Side-chain requirements of a minibinder against a bacterial phage-related protein

The target was a phage-related protein from bacteria, with the sequence: MSKWRIEYYEDHRGDKPVEAYIDSLPVEKQANIFRLFDLLEEFGIQLGTPYLKHIEGKIWEMRPGSERILYFTFTGRKFVLLNGFTKKTRKTPKKEIKIAQKRKKDYEEKNKC

The starting design was a helical minibinder of 79 residues, with the sequence: EPVPTLSDEELQEFLAGFQAAAEQDLTAEEFRQQMQEAVGVITSVSMSEESAQQLKAALRALHERRQQAKAEEEARARQ

The two are predicted to dock like this:
């Protein structure tokens, strides 16, 4: 029986944007995000709404407090984390969604078949 | 929507109630409601790591009880 895994998207320079985003947050907010990661690794998509919300296409959003992490699921029970930001409005900004879509495409090309 | 901030007493009352609910056979809807409440508290309420671990443990117990009930139901259906 396989557990879910959290994977940070890594760009062509070796940088992990979501990891960097989390590192920039106050310690309390980091703790809340890591608590959600622990739950996701154990329970996967069963957490459901409002903690996992569909955004567009295959792009989903995790909601640990006021922070938002865009992700998609990939084969092998993986949450691939694409983009992180702090929510200022109810709707996810189109800019963040477009960044996530580009990174998802890049990830899929690198991890073909 | 985030779960409101809880006092230490309110958190302890929540933990006790959740633990008691986790010892019962819940419907699928009741299970999902309890899971969502626990996740909301764990991810949005300021609490000690000890309290977070207690709530995580109760959530695991609830999930295991639900999975066991489903497995027993499926096993009987095969006979």
């Amino acid at each position: 029986m396989s557990k879910w895994r959290i994977e940070y998207y890594e760009d062509h320079r070796g940088d992990k944007p979501v990891e960097a985003y989390i590192d920039s947050l106050p310690v309390e907010k980091q703790a809340n995000i890591f608590r959600l990661f622990d739950l996701l690794e154990e329970f996967g998509i069963q957490l459901g709404t409002p903690y996992l919300k569909h955004i567009e296409g295959k792009i989903w959003e995790m909601r640990p407090g006021s922070e938002r992490i865009l992700y998609f699921t990939f084969t092998g029970r993986k949450f691939v984390l694409l983009n992180g930001f702090t929510k200022k409005t109810r709707k996810t900004p189109k800019k963040e969604i477009k960044i996530a879509q580009k990174r998802k495409k890049d990830y899929e090309e690198k991890n073909k078949c | 929507e985030p779960v409101p901030t809880l006092s230490d007493e309110e958190l302890q009352e929540f933990l006790a109630g959740f633990q008691a609910a986790a010892e019962q056979d819940l419907t699928a809807e009741e299970f999902r409601q309890q899971m969502q409440e626990a996740v909301g508290v764990i991810t949005s309420v300021s609490m000690s790591e000890e309290s977070a671990q207690q709530l995580k443990a109760a959530l695991r117990a609830l999930h295991e009880r639900r999975q066991q009930a489903k497995a027993e139901e499926e096993a009987r259906a095969r006979q």

The site on the target combined a largely helical surface, running from Glu28 to Leu47, with loops bearing Thr49, Pro50, Tyr51, Pro64 and Gly65. Nonpolar side chains, including Leu36, Leu39 and Phe43, lay among the charged Arg35, Asp38 and Glu42. In the starting model, the binder's second helix contacted target residues from Asn32 to Tyr51, while its third helix ran alongside Arg35, Asp38, Glu42, Phe43 and Gln46. All structures and binding effects were computed estimates and would require experimental confirmation. Each variant was compared with the parent sequence, meaning the best design available at that point.

1. Thr43Gln/Glu49Tyr sharply decreased predicted affinity. In the parent sequence, binder Thr43 on helix 2 rested against target Leu36 and made a backbone hydrogen bond to Asn32, whereas binder Glu49 on helix 3 only grazed target Arg35. The variant could not be placed reliably on the target. The longer glutamine may have fitted poorly, but its effect was not separated from that of the tyrosine.

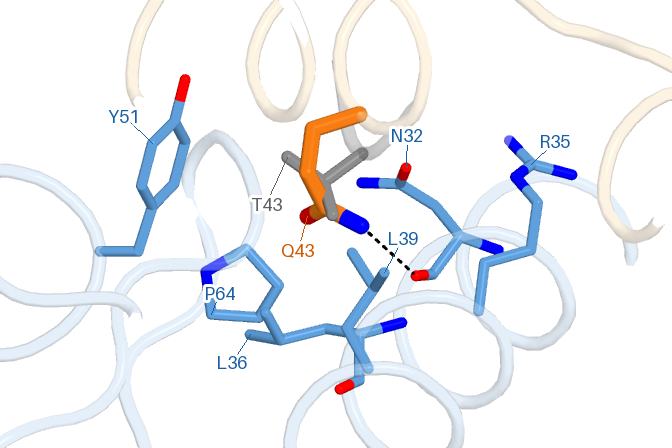
Binder Thr43Gln is shown with the old side chain in gray, the new one in orange, and target residues including Asn32, Leu36 and Tyr51 in blue. In every panel, a dashed line is a polar contact in that particular model; only those that persist from model to model count as bonds in the text.

2. Ala38Val/Val45Ile/Ser51Val/Ala52Phe was computed to be favorable and became the parent sequence. On binder helix 3, Ala52 had touched only target Arg35, whereas Phe52 also reached Asp38 and Leu39. Binder loop residue 45 exchanged a marginal contact with target Arg35 for a backbone hydrogen bond, while positions 38 and 51 stayed off the interface. Broader coverage by the aromatic ring was a plausible source of the gain, although no substitution was tested alone.

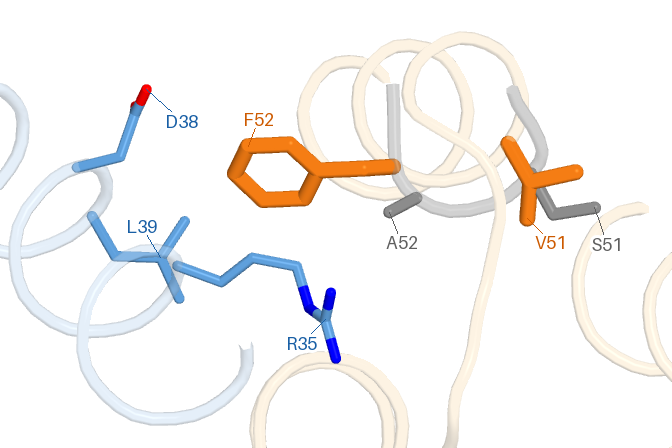
Binder Ala52Phe and Ser51Val are shown with target Arg35, Asp38 and Leu39.

3. Predicted affinity fell steeply with Gln36Met/Ile42Met, both on binder helix 2. Met36 lay against target Pro50 and Tyr51 but lacked the amide through which glutamine had hydrogen-bonded to the Thr49 backbone. Binder Met42 still touched target Leu39, yet lost both the packing and the backbone hydrogen bond to Arg35. Either loss could have contributed.

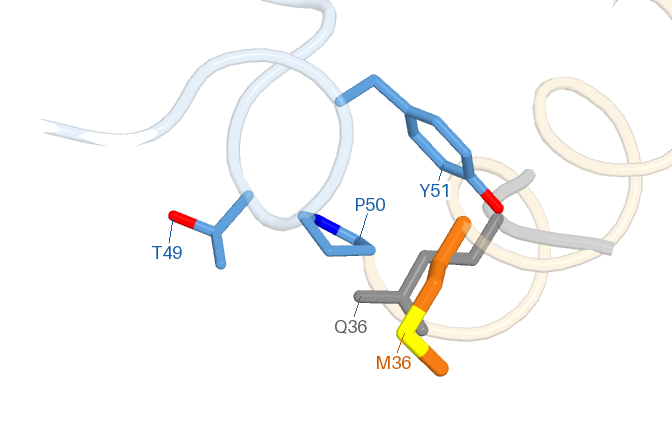
Binder Gln36Met is shown beside target Thr49, Pro50 and Tyr51.

4. Gln36Tyr/Ile45Asp was computed to be strongly unfavorable. Like methionine, tyrosine at binder position 36 met target Pro50 and Tyr51 without the hydrogen bond to Thr49. Binder Asp45 preserved the backbone bond to target Arg35 but formed no salt bridge, so its charge may have gone uncompensated. Elsewhere, binder Val3 separated from target Glu28 and Lys29, and binder Leu59 from target Leu39.

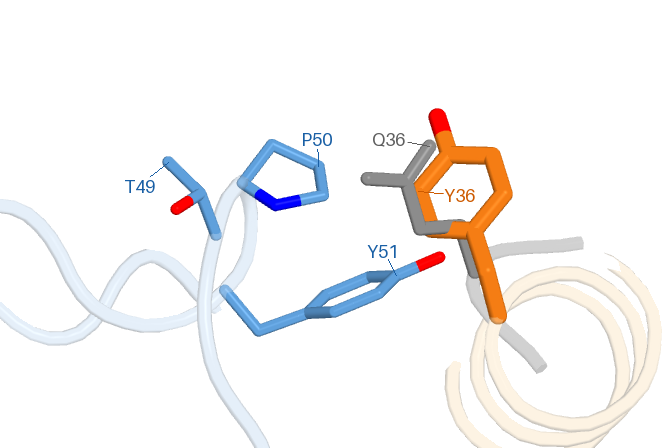
Binder Gln36Tyr is shown beside target Thr49, Pro50 and Tyr51.

5. A large decrease in predicted affinity followed Ser44Ala/Leu59Gln/Arg60Leu/His63Thr. Binder Ser44 had been peripheral, but the other three residues formed a contact face on helix 3. Leu59 had covered target Leu39 and Phe43, Arg60 had paired with target Glu42, and His63 had engaged target Phe43 and Gln46. No dependable bound arrangement emerged, perhaps because nonpolar packing and a salt bridge were sacrificed together.

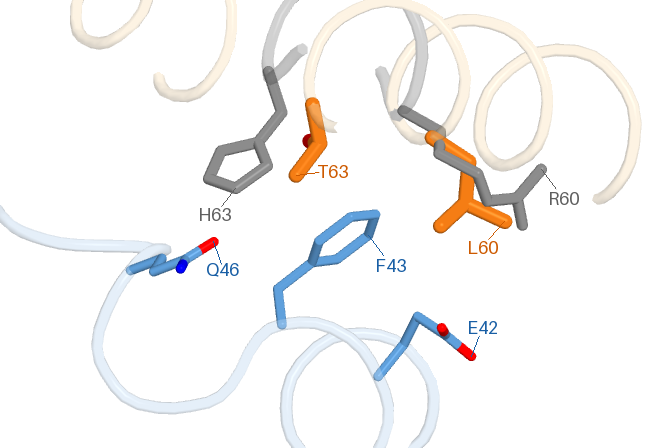
Binder Arg60Leu and His63Thr are shown with target Glu42, Phe43 and Gln46.

6. Thr5Val/Phe14Leu increased predicted affinity, and both substitutions were carried forward. Neither binder position 5, in the N-terminal loop, nor position 14, on helix 1, made a persistent target contact before or after. The only addition was packing between binder Gln36 and target Tyr51. The effect may have been indirect, as the contacts did not readily explain it.

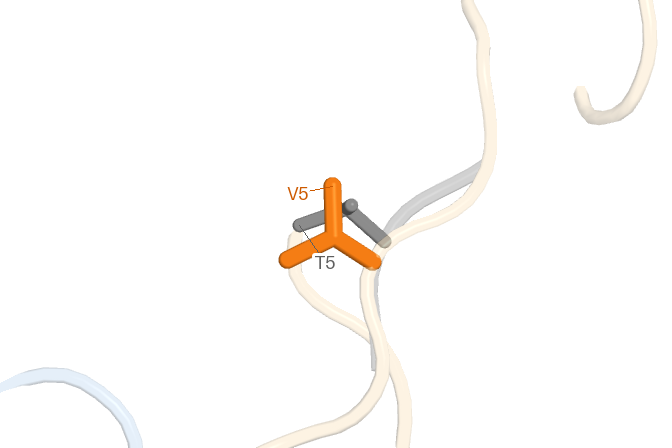
Binder Thr5Val is shown with no target residue near enough to be drawn.

7. Glu1Ile/Ser46Trp/Met47Gln/Arg60Phe was computed to be highly unfavorable. Binder Glu1 had made a backbone hydrogen bond to target Lys29, while in the binder loop Ser46 had skimmed target Glu28 and Arg35, and Met47 had lain against that arginine. The variant gave no trustworthy complex. Phenylalanine could not reproduce the salt bridge from binder Arg60 to target Glu42, and tryptophan may have crowded the loop, but the cause remained unresolved.

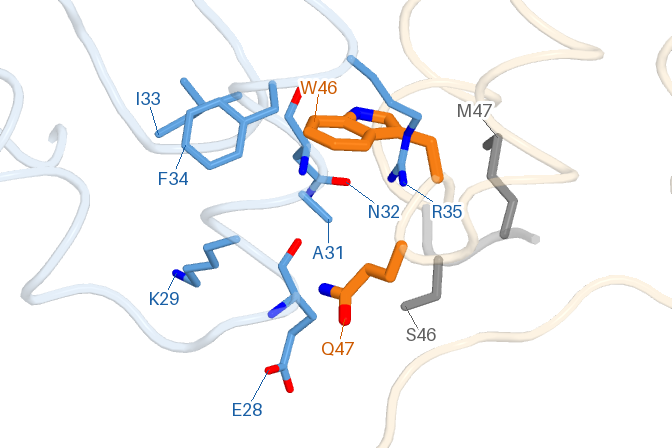
Binder Ser46Trp and Met47Gln are superimposed on the earlier design's pose, near target residues including Glu28, Asn32 and Arg35.

8. With Val3Leu/Phe52Leu, predicted affinity dropped markedly. Binder Val3 had touched target Glu28 and Lys29, and binder Phe52 had spanned target Arg35, Asp38 and Leu39. The new placement was too uncertain for contacts to be assigned. Since both replacements were nonpolar, shape probably mattered at one or both positions.

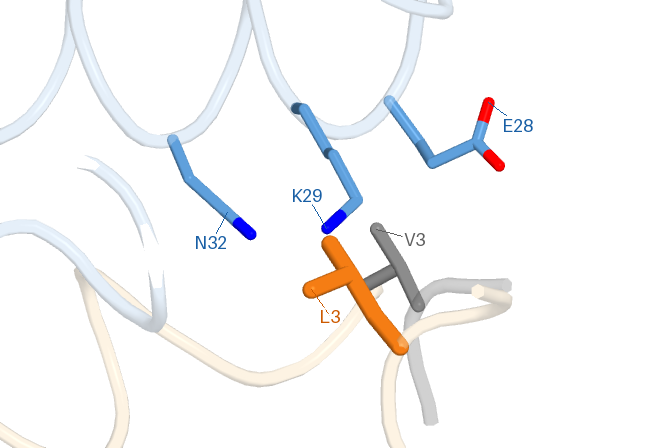
Binder Val3Leu is shown with target Glu28, Lys29 and Asn32.

9. Val3Arg/Val39Trp greatly decreased predicted affinity. Binder Arg3 gained a salt bridge to target Glu28 and a hydrogen bond to Asn32, but approached the like charge of Arg35. On binder helix 2, Trp39 extended beyond valine's partners, target Leu39 and Tyr51, to Leu36 and Pro64. The binder shifted, and its Gln36 and Gly40 lost their backbone hydrogen bonds to target Tyr51, suggesting that the new contacts came at the expense of proper seating.

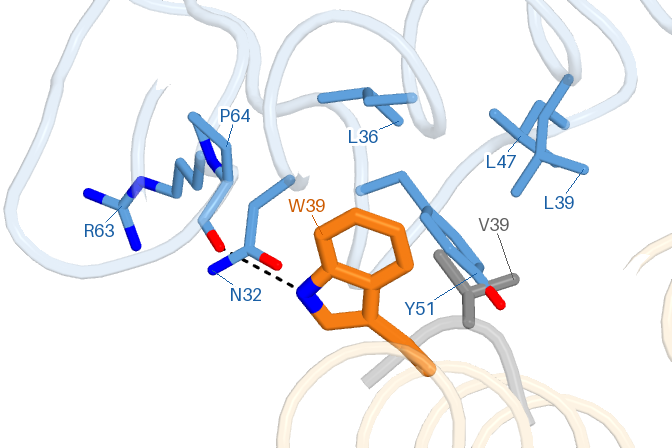
Binder Val39Trp is shown among target residues including Leu36, Leu39, Tyr51 and Pro64.

10. Glu49Arg/Val51Arg/Gln53Arg/Arg66Met left predicted affinity essentially unchanged, and the parent sequence was retained. None of these positions on binder helix 3 consistently touched the target in either form, and only a few contacts elsewhere rearranged. This probably explained why so much added positive charge was tolerated.

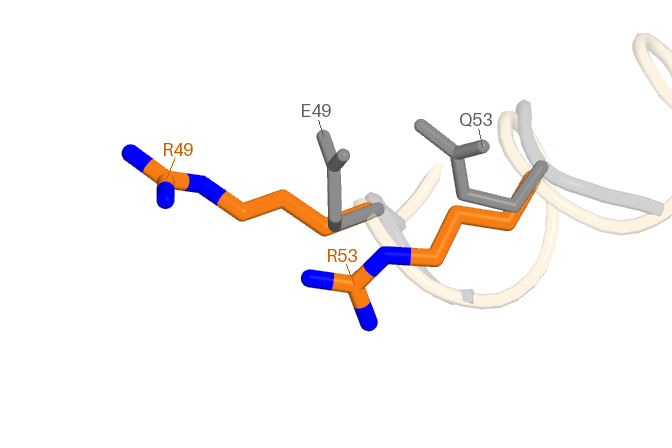
Binder Gln53Arg and Glu49Arg are shown with no target residue near enough to be drawn.

11. Thr43Val/His63Phe was computed to be favorable and supplied the new parent sequence. Binder Val43, with a methyl in place of threonine's hydroxyl, kept the contacts with target Asn32 and Leu36 and added Tyr51. Binder Phe63 gave up histidine's hydrogen bond to target Gln46 but lay against both Gln46 and Phe43. Binder Lys56 also gained a salt bridge to target Glu42. Better nonpolar complementarity was a reasonable interpretation, though the substitutions were not separated.

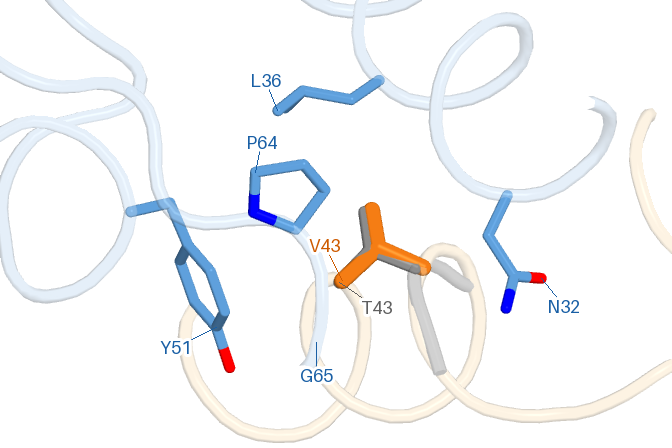
Binder Thr43Val is shown with target Asn32, Leu36, Tyr51, Pro64 and Gly65.

12. Predicted affinity decreased substantially with Arg32Tyr/Ile42Leu. On binder helix 2, position 32 lost only a glancing contact with target Thr49. Binder Leu42 retained target Leu39 but, like methionine earlier, lost the packing and backbone hydrogen bond to Arg35. Binder Leu59 also parted from target Leu39. The pattern suggested that the β-branched shape of isoleucine suited position 42.

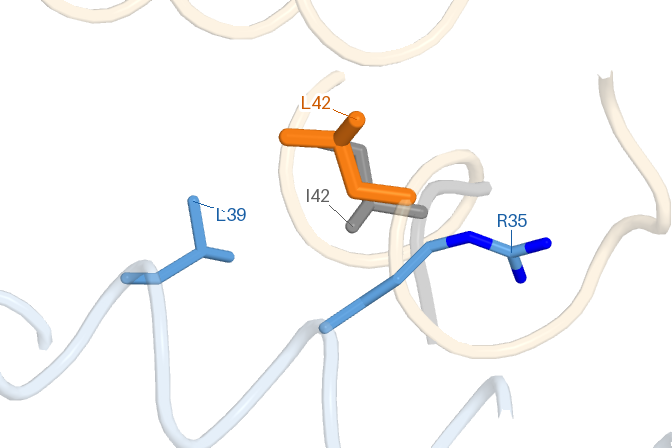
Binder Ile42Leu is shown with target Arg35 and Leu39.

13. Glu1Lys/Val39Arg/Phe52Trp/Leu59Phe was computed to be very unfavorable. Binder Trp52 added a hydrogen bond to target Asp38 and binder Phe59 reached target Leu47 and Tyr51, while Lys1 left the interface. Binder Arg39 bonded to the backbone of target Arg63 and Gly65, but abandoned Leu39 and Leu47 and lay near the positive Arg68. Binder Gln36, Gly40 and Ile42 all lost their backbone hydrogen bonds to the target, which may have outweighed the additions.

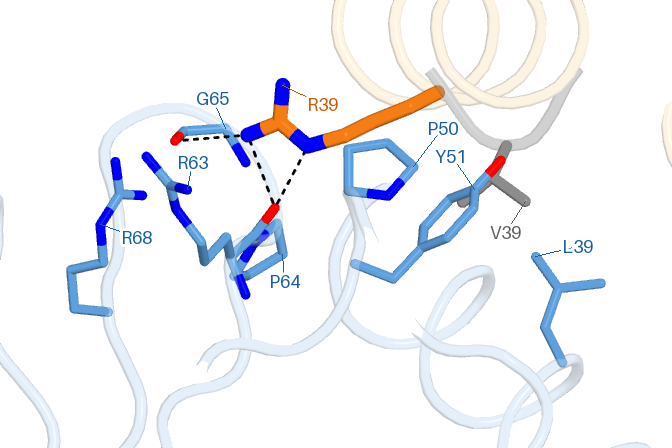
Binder Val39Arg is shown among target residues including Tyr51, Arg63, Gly65 and Arg68.

14. Gln33Arg/Val43Thr was computed to be roughly neutral and was not adopted. Binder position 33 on helix 2 remained out of steady contact. The restored Thr43 held target Asn32 and Leu36 but not Tyr51, which binder Gln36 now lay against. The tolerance of this reversion hinted that Phe63 had contributed more than Val43 in variant 11.

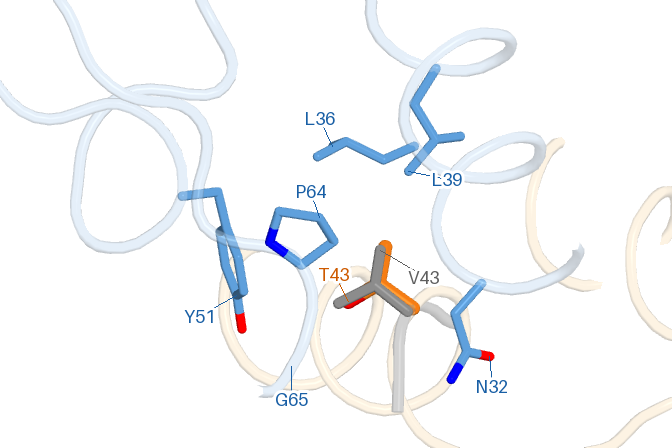
Binder Val43Thr is shown with target residues including Asn32, Leu36 and Tyr51.

15. Val3Ala/Val39Thr/Ile42Leu/Phe52His produced a large decrease in predicted affinity. Binder Ala3 no longer reached target Glu28, and binder Leu42 kept its backbone bond to target Arg35 without packing against it. Binder Thr39 and His52 both lost target Leu39, although the histidine hydrogen-bonded to Asp38. Polar side chains appeared to be poor replacements for the nonpolar cover around that leucine.

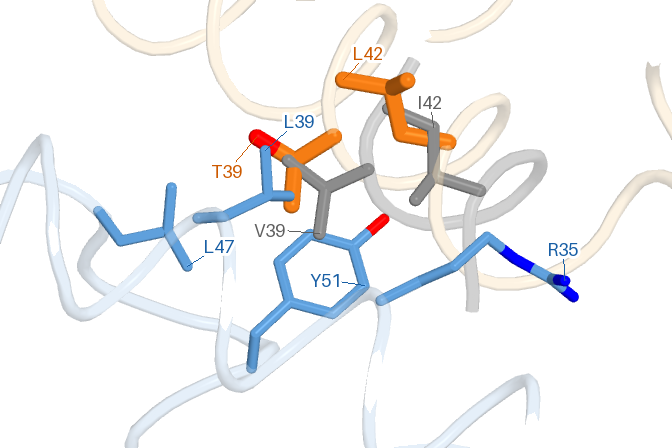
Binder Val39Thr and Ile42Leu are shown with target Arg35, Leu39, Leu47 and Tyr51.

16. Val39Lys/Ser44Asp/Ser46Arg/Arg60Lys was computed to be strongly unfavorable. Binder Arg46 formed a salt bridge with target Glu28, Lys60 preserved the one with target Glu42, and Asp44 made no lasting contact. Binder Lys39 hydrogen-bonded to the backbone of target Leu47 but lost valine's packing against Leu39 and Leu47. The binder moved, detaching its Gln36 from target Pro50 and Tyr51, possibly because a long, charged side chain did not suit this nonpolar recess.

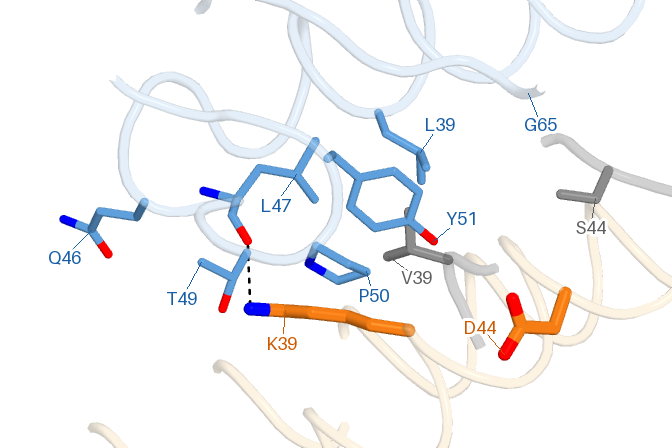
Binder Val39Lys and Ser44Asp are shown with target residues including Leu39, Leu47, Pro50 and Tyr51.

17. Arg32Asn/Met47Thr decreased predicted affinity. Binder position 32 lost its faint contact with target Thr49. Binder Thr47 replaced methionine's packing against target Arg35 with hydrogen bonds, and binder Glu49 gained a salt bridge to the same arginine. However, binder Ile42 and Ile45 lost their backbone bonds to it, and Phe52 lost target Leu39. The new polar contacts apparently did not compensate for the arrangement they displaced.

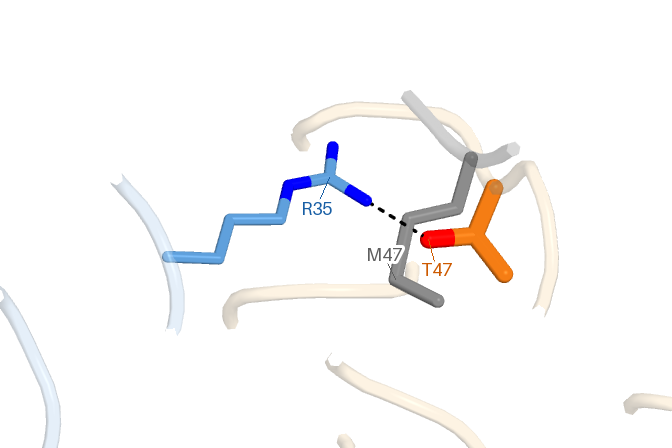
Binder Met47Thr is shown beside target Arg35.

18. Predicted affinity was little changed by Val43Thr/Glu49Leu, so the parent sequence stood. Binder Thr43 kept target Leu36, lost Tyr51 and made its backbone hydrogen bond with Gly65 instead of Asn32. Binder position 49 stayed clear of the target, and Lys56 lost its salt bridge to target Glu42. Threonine and valine again seemed nearly interchangeable at position 43.

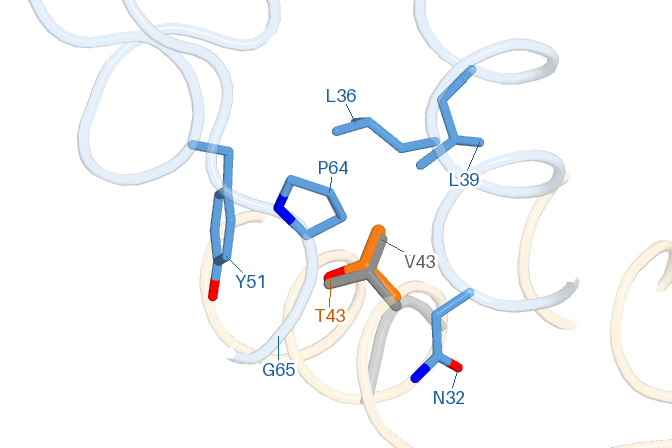
Binder Val43Thr is shown with target residues including Asn32, Leu36, Tyr51 and Gly65.

The best design overall was variant 11, which had accumulated Thr5Val/Phe14Leu/Ala38Val/Thr43Val/Val45Ile/Ser51Val/Ala52Phe/His63Phe. It was computed to be far more favorable than the starting design, and its interface was modelled with confidence. Its sequence was: EPVPVLSDEELQELLAGFQAAAEQDLTAEEFRQQMQEVVGVIVSISMSEEVFQQLKAALRALFERRQQAKAEEEARARQ

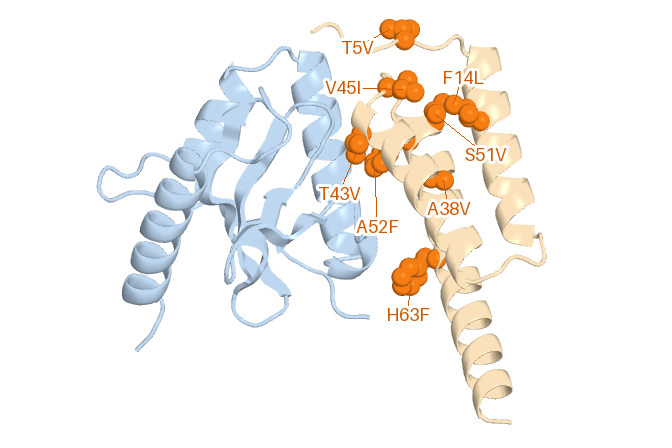
The whole final complex is shown with the target in pale blue, the binder in pale orange, and side chains that differ from the start as orange spheres.

Taken together, the predictions favored compact nonpolar side chains on binder helix 2: Val39 against target Leu39, Leu47 and Tyr51, Ile42 against target Arg35 and Leu39, and valine or threonine at position 43 against target Leu36. These accompanied backbone hydrogen bonds from binder Gln36 and Gly40 to target Tyr51, and from binder Ile42 and Ile45 to target Arg35. On binder helix 3, the preferred face combined aromatic rings at 52 and 63 with Leu59, covering target Leu39 and Phe43, while the binder's positive Lys56 and Arg60 met target Asp38 and Glu42. In the binder loops, Val3 and Met47 supplied packing against target Glu28 and Arg35, respectively.

Because substitutions were always combined, preferences at single positions remained inferences. The predictions disfavored variants with bulky, charged or polar residues at binder position 39, replacements of Gln36, Ile42 or Phe52, or polar residues at 47 and 59. Above all, they favored close nonpolar fit with intact backbone hydrogen bonds over extra polar contacts that disturbed the binder's seating around target Arg35 and Tyr51.